# Side-chain swaps in a minibinder against a PqqD family protein

The target is a PqqD family protein from Neisseriales.

Target sequence: MTNNLTLTSSVQRKDKDVAETEFENNVILLHIEHGKYYNFNETSSDLWRWLQEVTTGENLAEQLHQKYDCSLAQSQSDVLNFLHELLRADLLIHKS

Starting binder: MSKKELLKKLAQKELKKIIKRLRKEGLSNYAFVYDEKTKKGYFFFYLMPEKDVEKVRKILEEN

Backbone model:
């Protein structure tokens, strides 16, 4: 199945040709070849940092649930949406 | 300074202007993309109530 990113998929951030910095504790990414600059909010910055190692959406959602005042179900939905956006932006490695 | 480093410095300056403006308006909890070719931003990801979405969108698109 193509393009089937799920919460159990193995994922890792894709930072080839990406410059990273922080501004006021939030992550800023520069994709040099695309000419696009990403400002991540607090939760997205944490997710990006946690994606440094291979992980799953389930693990990320549990980490969000533990750190923030949100339900696990909401965390899972938010993580899956974030992972899809990273994949669309060529910022995610999806190993299934 | 390489061309990549110069572009990074200029783009960061423009992005920081947008971030500072959003912060002054109380709208700092939105993730967005700034496209240096179009000089405009757009939403990348958000988990927020929709009440401020159009206000943020206008700020992102003004440049």
């Amino acid at each position: 199945m193509t393009n089937n990113l799920t919460l159990t998929s193995s994922v890792q951030r894709k930072d080839k040709d990406v410059a990273e910095t922080e501004f006021e504790n939030n992550v800023i990414l520069l994709h040099i070849e695309h000419g696009k600059y990403y400002n991540f909010n607090e939760t997205s910055s944490d997710l990006w940092r946690w994606l440094q190692e291979v992980t799953t959406g389930e693990n990320l959602a549990e980490q969000l649930h533990q750190k923030y005042d949100c339900s696990l179900a909401q965390s899972q939905s938010d993580v899956l949406n974030f992972l899809h956006e990273l994949l669309r932006a060529d910022l995610l490695i999806h190993k299934s | 300074m390489s061309k990549k480093e110069l572009l990074k410095k200029l783009a960061q300056k423009e992005l920081k202007k947008i971030i500072k403006r959003l912060r002054k308006e109380g709208l700092s909890n939105y993730a967005f993309v700034y496209d240096e070719k179009t000089k405009k931003g757009y939403f990348f990801f958000y988990l927020m109530p929709e009440k401020d979405v159009e206000k943020v969108r206008k700020i992102l698109e003004e440049n």

Every structure and binding effect here is computed, and none has been measured.

## V33I/E36K/F45V/L47M

For the V33I/E36K/F45V/L47M variant, predicted affinity declines. No reliable pose emerges, so the cause is uncertain. In the starting binder, loop residue F45 rests on target S44, D78 and F82, a surface valine may be too small to cover. The starting design stays as the template for further swaps.

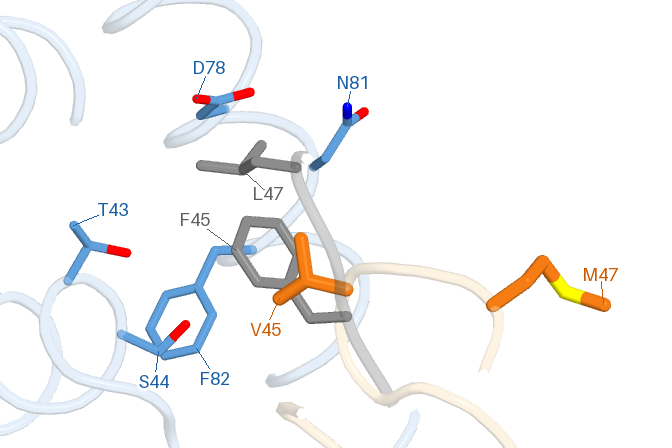
F45V/L47M near target S44, D78 and F82, with old side chains gray, new ones orange and target residues blue. Throughout, dashed lines are the polar contacts of just the one model drawn; the text follows the consensus of the predictions, so the two can differ.

## Y34F/Y46A

With Y34F/Y46A, modelled target engagement is reduced. Binder strand position 34 keeps its backbone hydrogen bonding and packing with target Y37, and loop position 46 has no steady contact either way. Binder K8 loses target L30 and binder E36 stops packing on target G35, but neither swap clearly explains that.

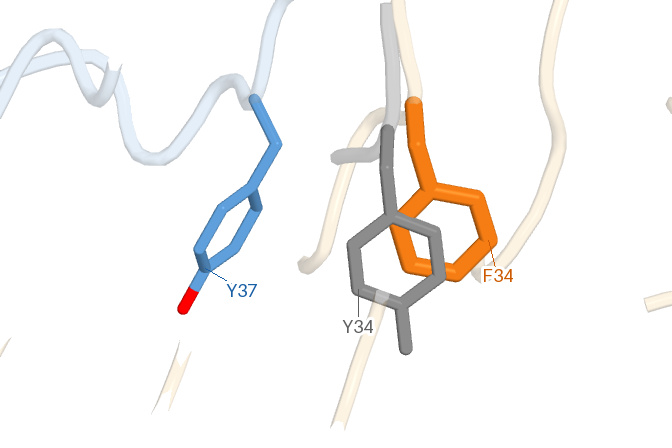
Y34F beside target Y37.

## A11V/F32H

Were the binder to take on A11V/F32H, the predicted result would be a large loss of binding. There is no dependable pose. Binder A11 faces target Y37 from the first helix, while F32 pairs with and packs against target N39. Valine might crowd the first site, or polar histidine might suit the second poorly.

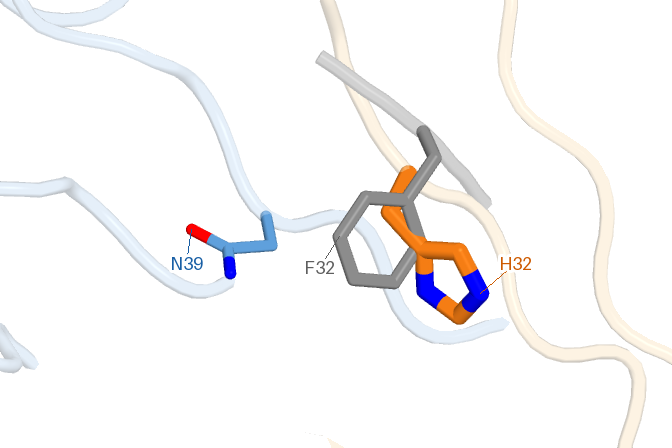
F32H beside target N39.

## I19T/Y42F

For I19T/Y42F, computed affinity falls sharply. The model cannot place this variant confidently. Threonine shrinks the greasy helix side chain lying on target F23 and N39, and phenylalanine lacks the hydroxyl that binder Y42 offers target K36. Either could matter.

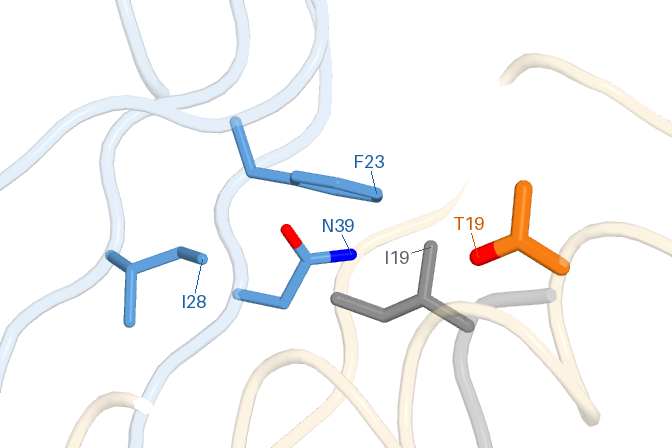
I19T with target F23, I28 and N39.

## N29G/A31S/Y46A/E50K

The predicted effect of N29G/A31S/Y46A/E50K is improved engagement. On the binder's first strand, A31 packs on target F40, whereas S31 hydrogen-bonds to target S44 and to both the backbone and side chain of N41. A small hydroxyl plausibly suits this polar spot, though the swaps are not tested separately.

In the binder's loops, G29 retains the backbone bond to target N41, A46 only grazes target S44, and K50 makes no steady contact. This variant becomes the template.

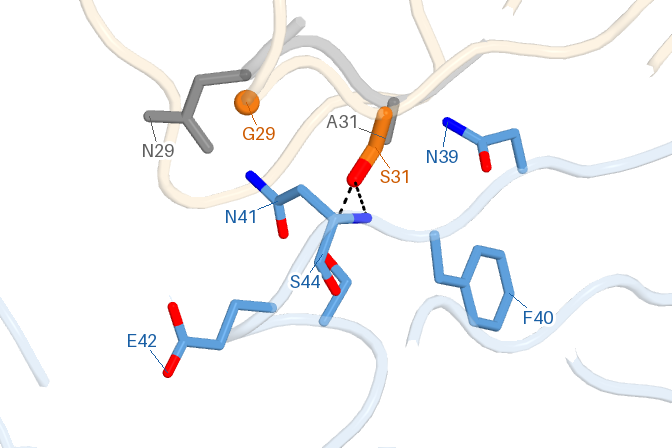
A31S/N29G around target F40, N41 and S44.

## K8L/Y34F

Adding K8L/Y34F would bring a large gain in predicted binding. In the binder's first helix, K8 touches only target A19, but L8 lies across A19, E20 and T21, and binder K4 now reaches A19 too. Branched, nonpolar leucine probably covers this target strand better than flexible, charged lysine.

Binder F34 keeps the same contacts with target Y37. Y34F also appeared in a losing pair, so K8L is the likelier contributor, though unproven. Both swaps join the template.

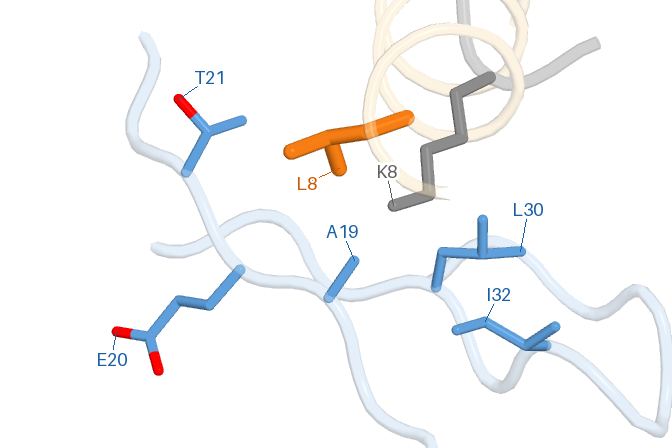
K8L against target A19, E20 and T21.

## L8F/F34R/F44Y/M48I

For L8F/F34R/F44Y/M48I, predicted affinity drops steeply. Binder loop residue F44 sits among target Y38, F40, F82, E85 and L86, and tyrosine there loses F82 and L86. Its hydroxyl may fit badly in this largely hydrophobic pocket. Binder F8 adds target L30, R34 adds a hydrogen bond to target Y37, and position 48 stays marginal, so extra contacts are no guarantee.

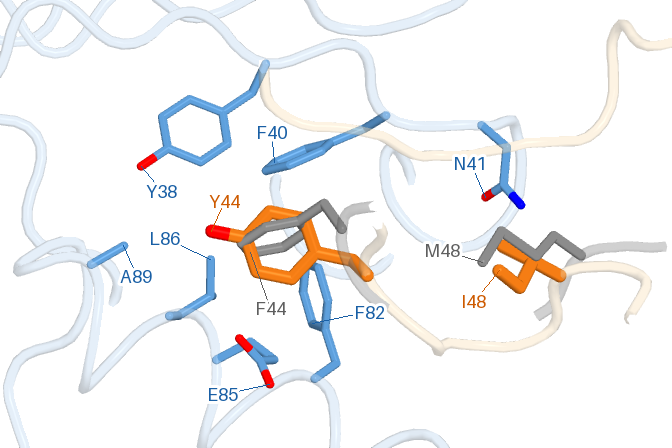
F44Y/M48I near target F40, N41, F82 and L86.

## K4R/E14Q/Y30M/A46P

Modelled engagement is greatly reduced with K4R/E14Q/Y30M/A46P. Binder R4 gains a bond to the target V18 backbone and M30 keeps its backbone bond to target N39, but Q14 hardly reaches target Y37. Binder Y42 and L47 lose their hydrogen bonds to target K36 and N41, respectively, perhaps because proline reshapes the loop at 46.

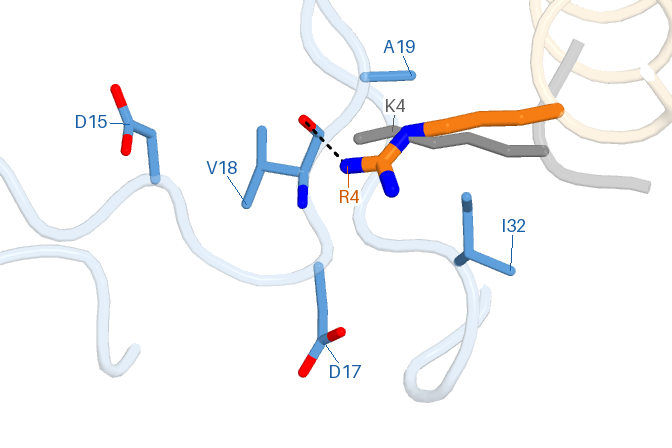
K4R near target V18, A19 and I32.

## E14I/I19Y

Were the binder to carry E14I/I19Y, much of its predicted binding would be lost. Both sit in the first helix. I14 still packs on target Y37, while Y19 keeps target F23 but loses N39. Binder Y30 also loses its backbone bond to that asparagine, suggesting the bulky ring disturbs the neighboring strand pairing.

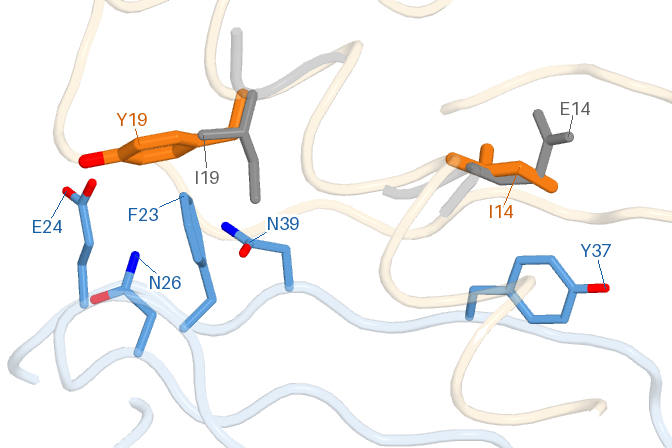
I19Y/E14I with target F23, Y37 and N39.

## L15N/E36L

For L15N/E36L, computed affinity declines. Binder L15 reaches from the helix to target I28, Y37, Y38 and N39. Asparagine loses Y38 but hydrogen-bonds to Y37 and N39, possibly a poor trade for buried nonpolar surface. Binder L36 preserves the backbone pairing with target G35.

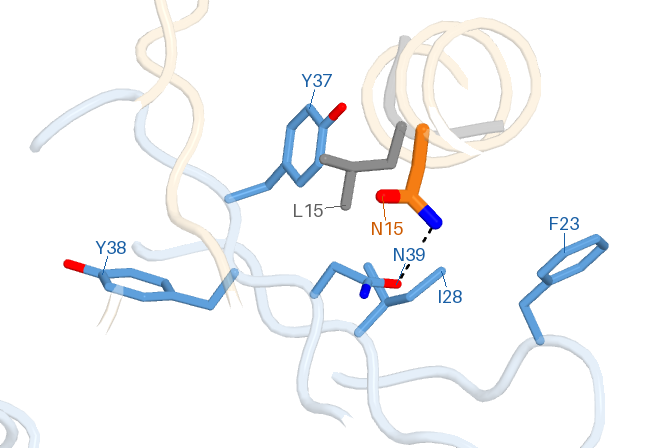
L15N among target I28, Y37, Y38 and N39.

## L8K/K37P/F44Y/A46L

The predicted effect of L8K/K37P/F44Y/A46L is much weaker engagement. No trustworthy pose is available. The variant gives up the leucine on target A19, E20 and T21 and again puts a hydroxyl at binder position 44. Either is a reasonable suspect, while the loop residues replaced at 37 and 46 only brush the target.

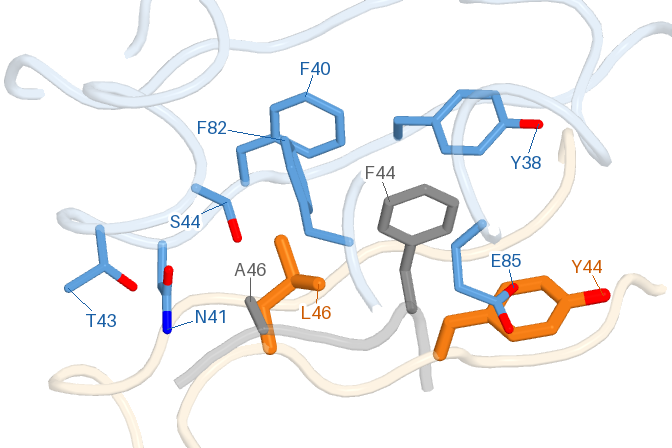
F44Y/A46L, overlaid on the template's pose, near target F40, S44 and F82.

## L15A/I19L/G29A/A46Y

Taking on L15A/I19L/G29A/A46Y would mean a large predicted loss of binding. The pose is unresolved. Alanine removes most of the binder side chain covering target I28 and Y37, which could leave a gap, but the accompanying swaps prevent a firm assignment.

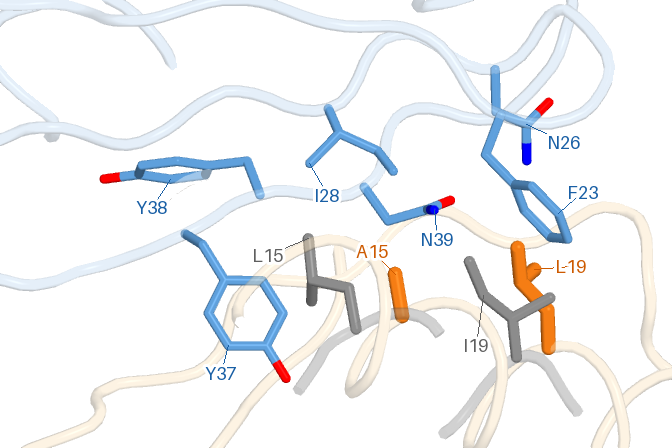
L15A/I19L near target F23, I28, Y37 and N39.

## A11Y/V33D/Y42W/F45S

For A11Y/V33D/Y42W/F45S, predicted affinity falls heavily. With no convincing pose, only the template's contacts offer clues. The swaps add bulk against target Y37, put charge beside Y38, remove the hydroxyl that bonds to K36, and take away the ring resting on D78, N81 and F82.

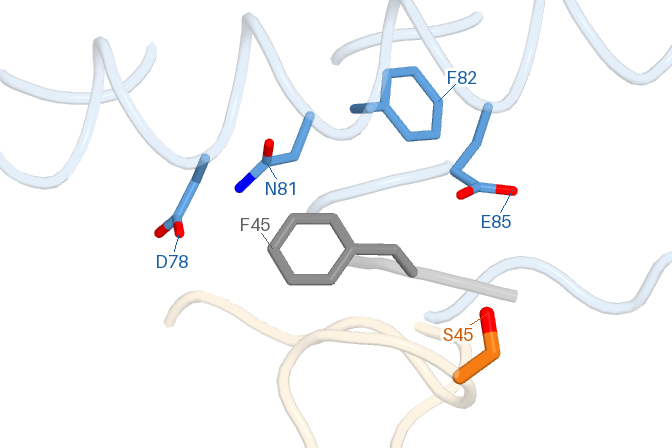
F45S, overlaid on the template's pose, with target D78, N81 and F82.

## E14I/M48S

With E14I/M48S, modelled engagement is comparable to the template's. Binder I14 packs on target Y37 as glutamate does, and S48, like methionine, only skims target N41. The apparent tolerance for E14I points to I19Y as the main problem in their earlier pairing. Neither swap is carried forward.

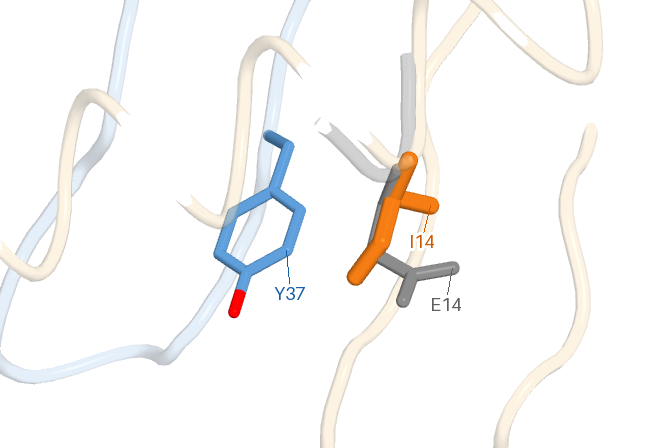
E14I beside target Y37.

## L15N/I19Y

Were the binder to adopt L15N/I19Y, predicted binding would weaken greatly. Binder N15 holds target I28 and N39 but loses Y37 and Y38. Once more, Y19 packs only on target F23 and binder Y30 loses its bond to target N39, reinforcing the idea that tyrosine fits poorly at 19.

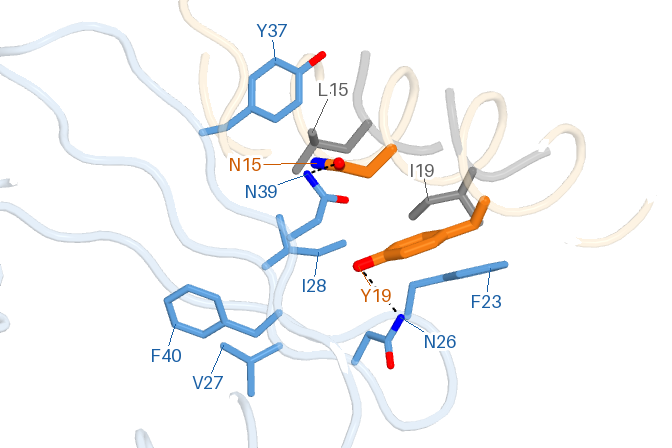
L15N/I19Y with target F23, I28, Y37 and N39.

## Q12E/F34Y/E36L/L47P

For Q12E/F34Y/E36L/L47P, computed affinity declines sharply. Binder Y34 and L36 keep their backbone pairing, but neither packs on target Y37. Binder P47 retains target N41 and D78 while losing T43, and position 12 remains peripheral. Thinner packing may explain the drop, with no single swap isolated.

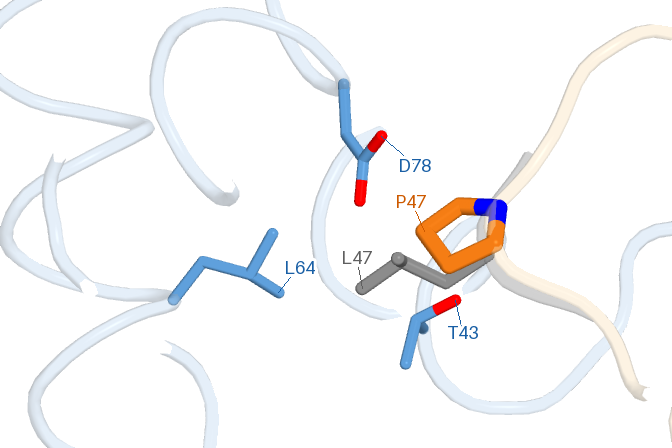
L47P near target T43, L64 and D78.

## L15I/V33D/F45D/A46G

Predicted engagement is far lower with L15I/V33D/F45D/A46G. Binder I15 loses target Y37 and Y38, suggesting that shape matters as well as hydrophobicity. Binder D45 trades packing on target D78, N81 and F82 for a hydrogen bond to N41, and G46 has no steady contact. A new salt bridge from binder D33 to target K36 apparently cannot compensate.

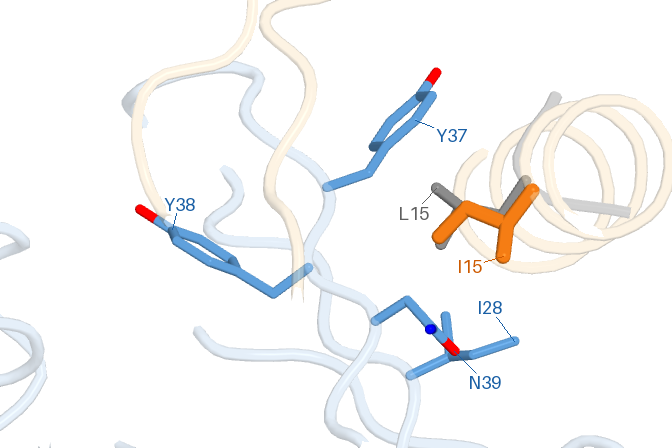
L15I among target I28, Y37, Y38 and N39.

## E36L/R57E

Introducing E36L/R57E would cause a large loss of predicted binding. Binder L36 keeps its contacts with target G35 and Y37, and position 57, in the second helix, has no steady contact before or after. Binder E14 and F34 slip off target Y37 and binder L15 off target N39, for reasons the local contacts don't reveal.

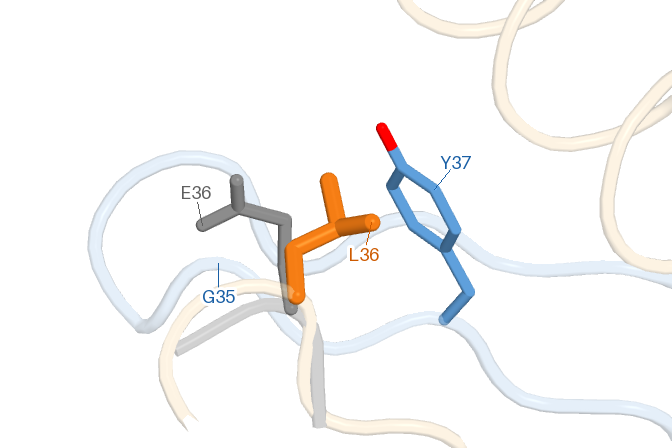
E36L with target G35 and Y37.

## The resulting design

The best design overall carries K8L/N29G/A31S/Y34F/Y46A/E50K. It has a confidently modelled interface and is predicted to bind far better than the starting binder.

Final binder: MSKKELLLKLAQKELKKIIKRLRKEGLSGYSFVFDEKTKKGYFFFALMPKKDVEKVRKILEEN

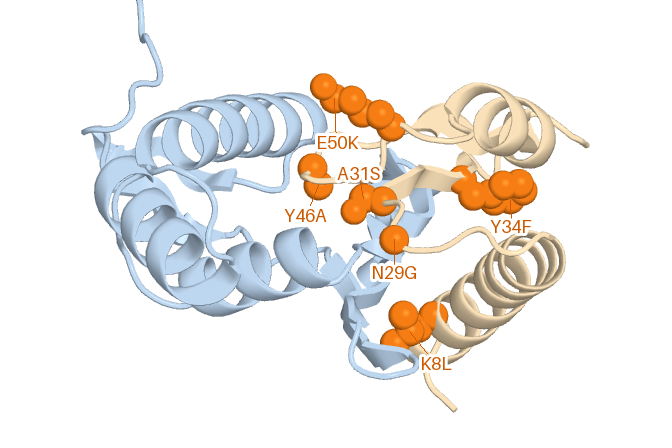
The whole final complex, with the target pale blue, the binder pale orange and side chains that differ from the start as orange spheres.

## What this target wants

The predictions favor a binder whose backbone, from position 29 to 36, hydrogen-bonds along the target stretch from G35 to N41. Beside that pairing, they favor serine at binder position 31 for target N41 and S44, and tyrosine at 42 for target K36.

Around this, they favor well-fitted nonpolar side chains. On the binder helix, that means L8 over target A19 to T21, a small A11 against target Y37, L15 on target I28 and Y37, and I19 on target F23. The binder strand contributes F32, V33 and F34. Its loop places F44 among target Y38, F40, F82 and L86, with F45 and L47 near target D78.

Binder positions 14 and 48 look more forgiving. The predictions disfavor variants with tyrosine at 19 or 44, smaller or polar residues at 15 or 45, or leucine at 36, although these swaps always came with others. New hydrogen bonds or salt bridges appear to be poor compensation when that packing is lost.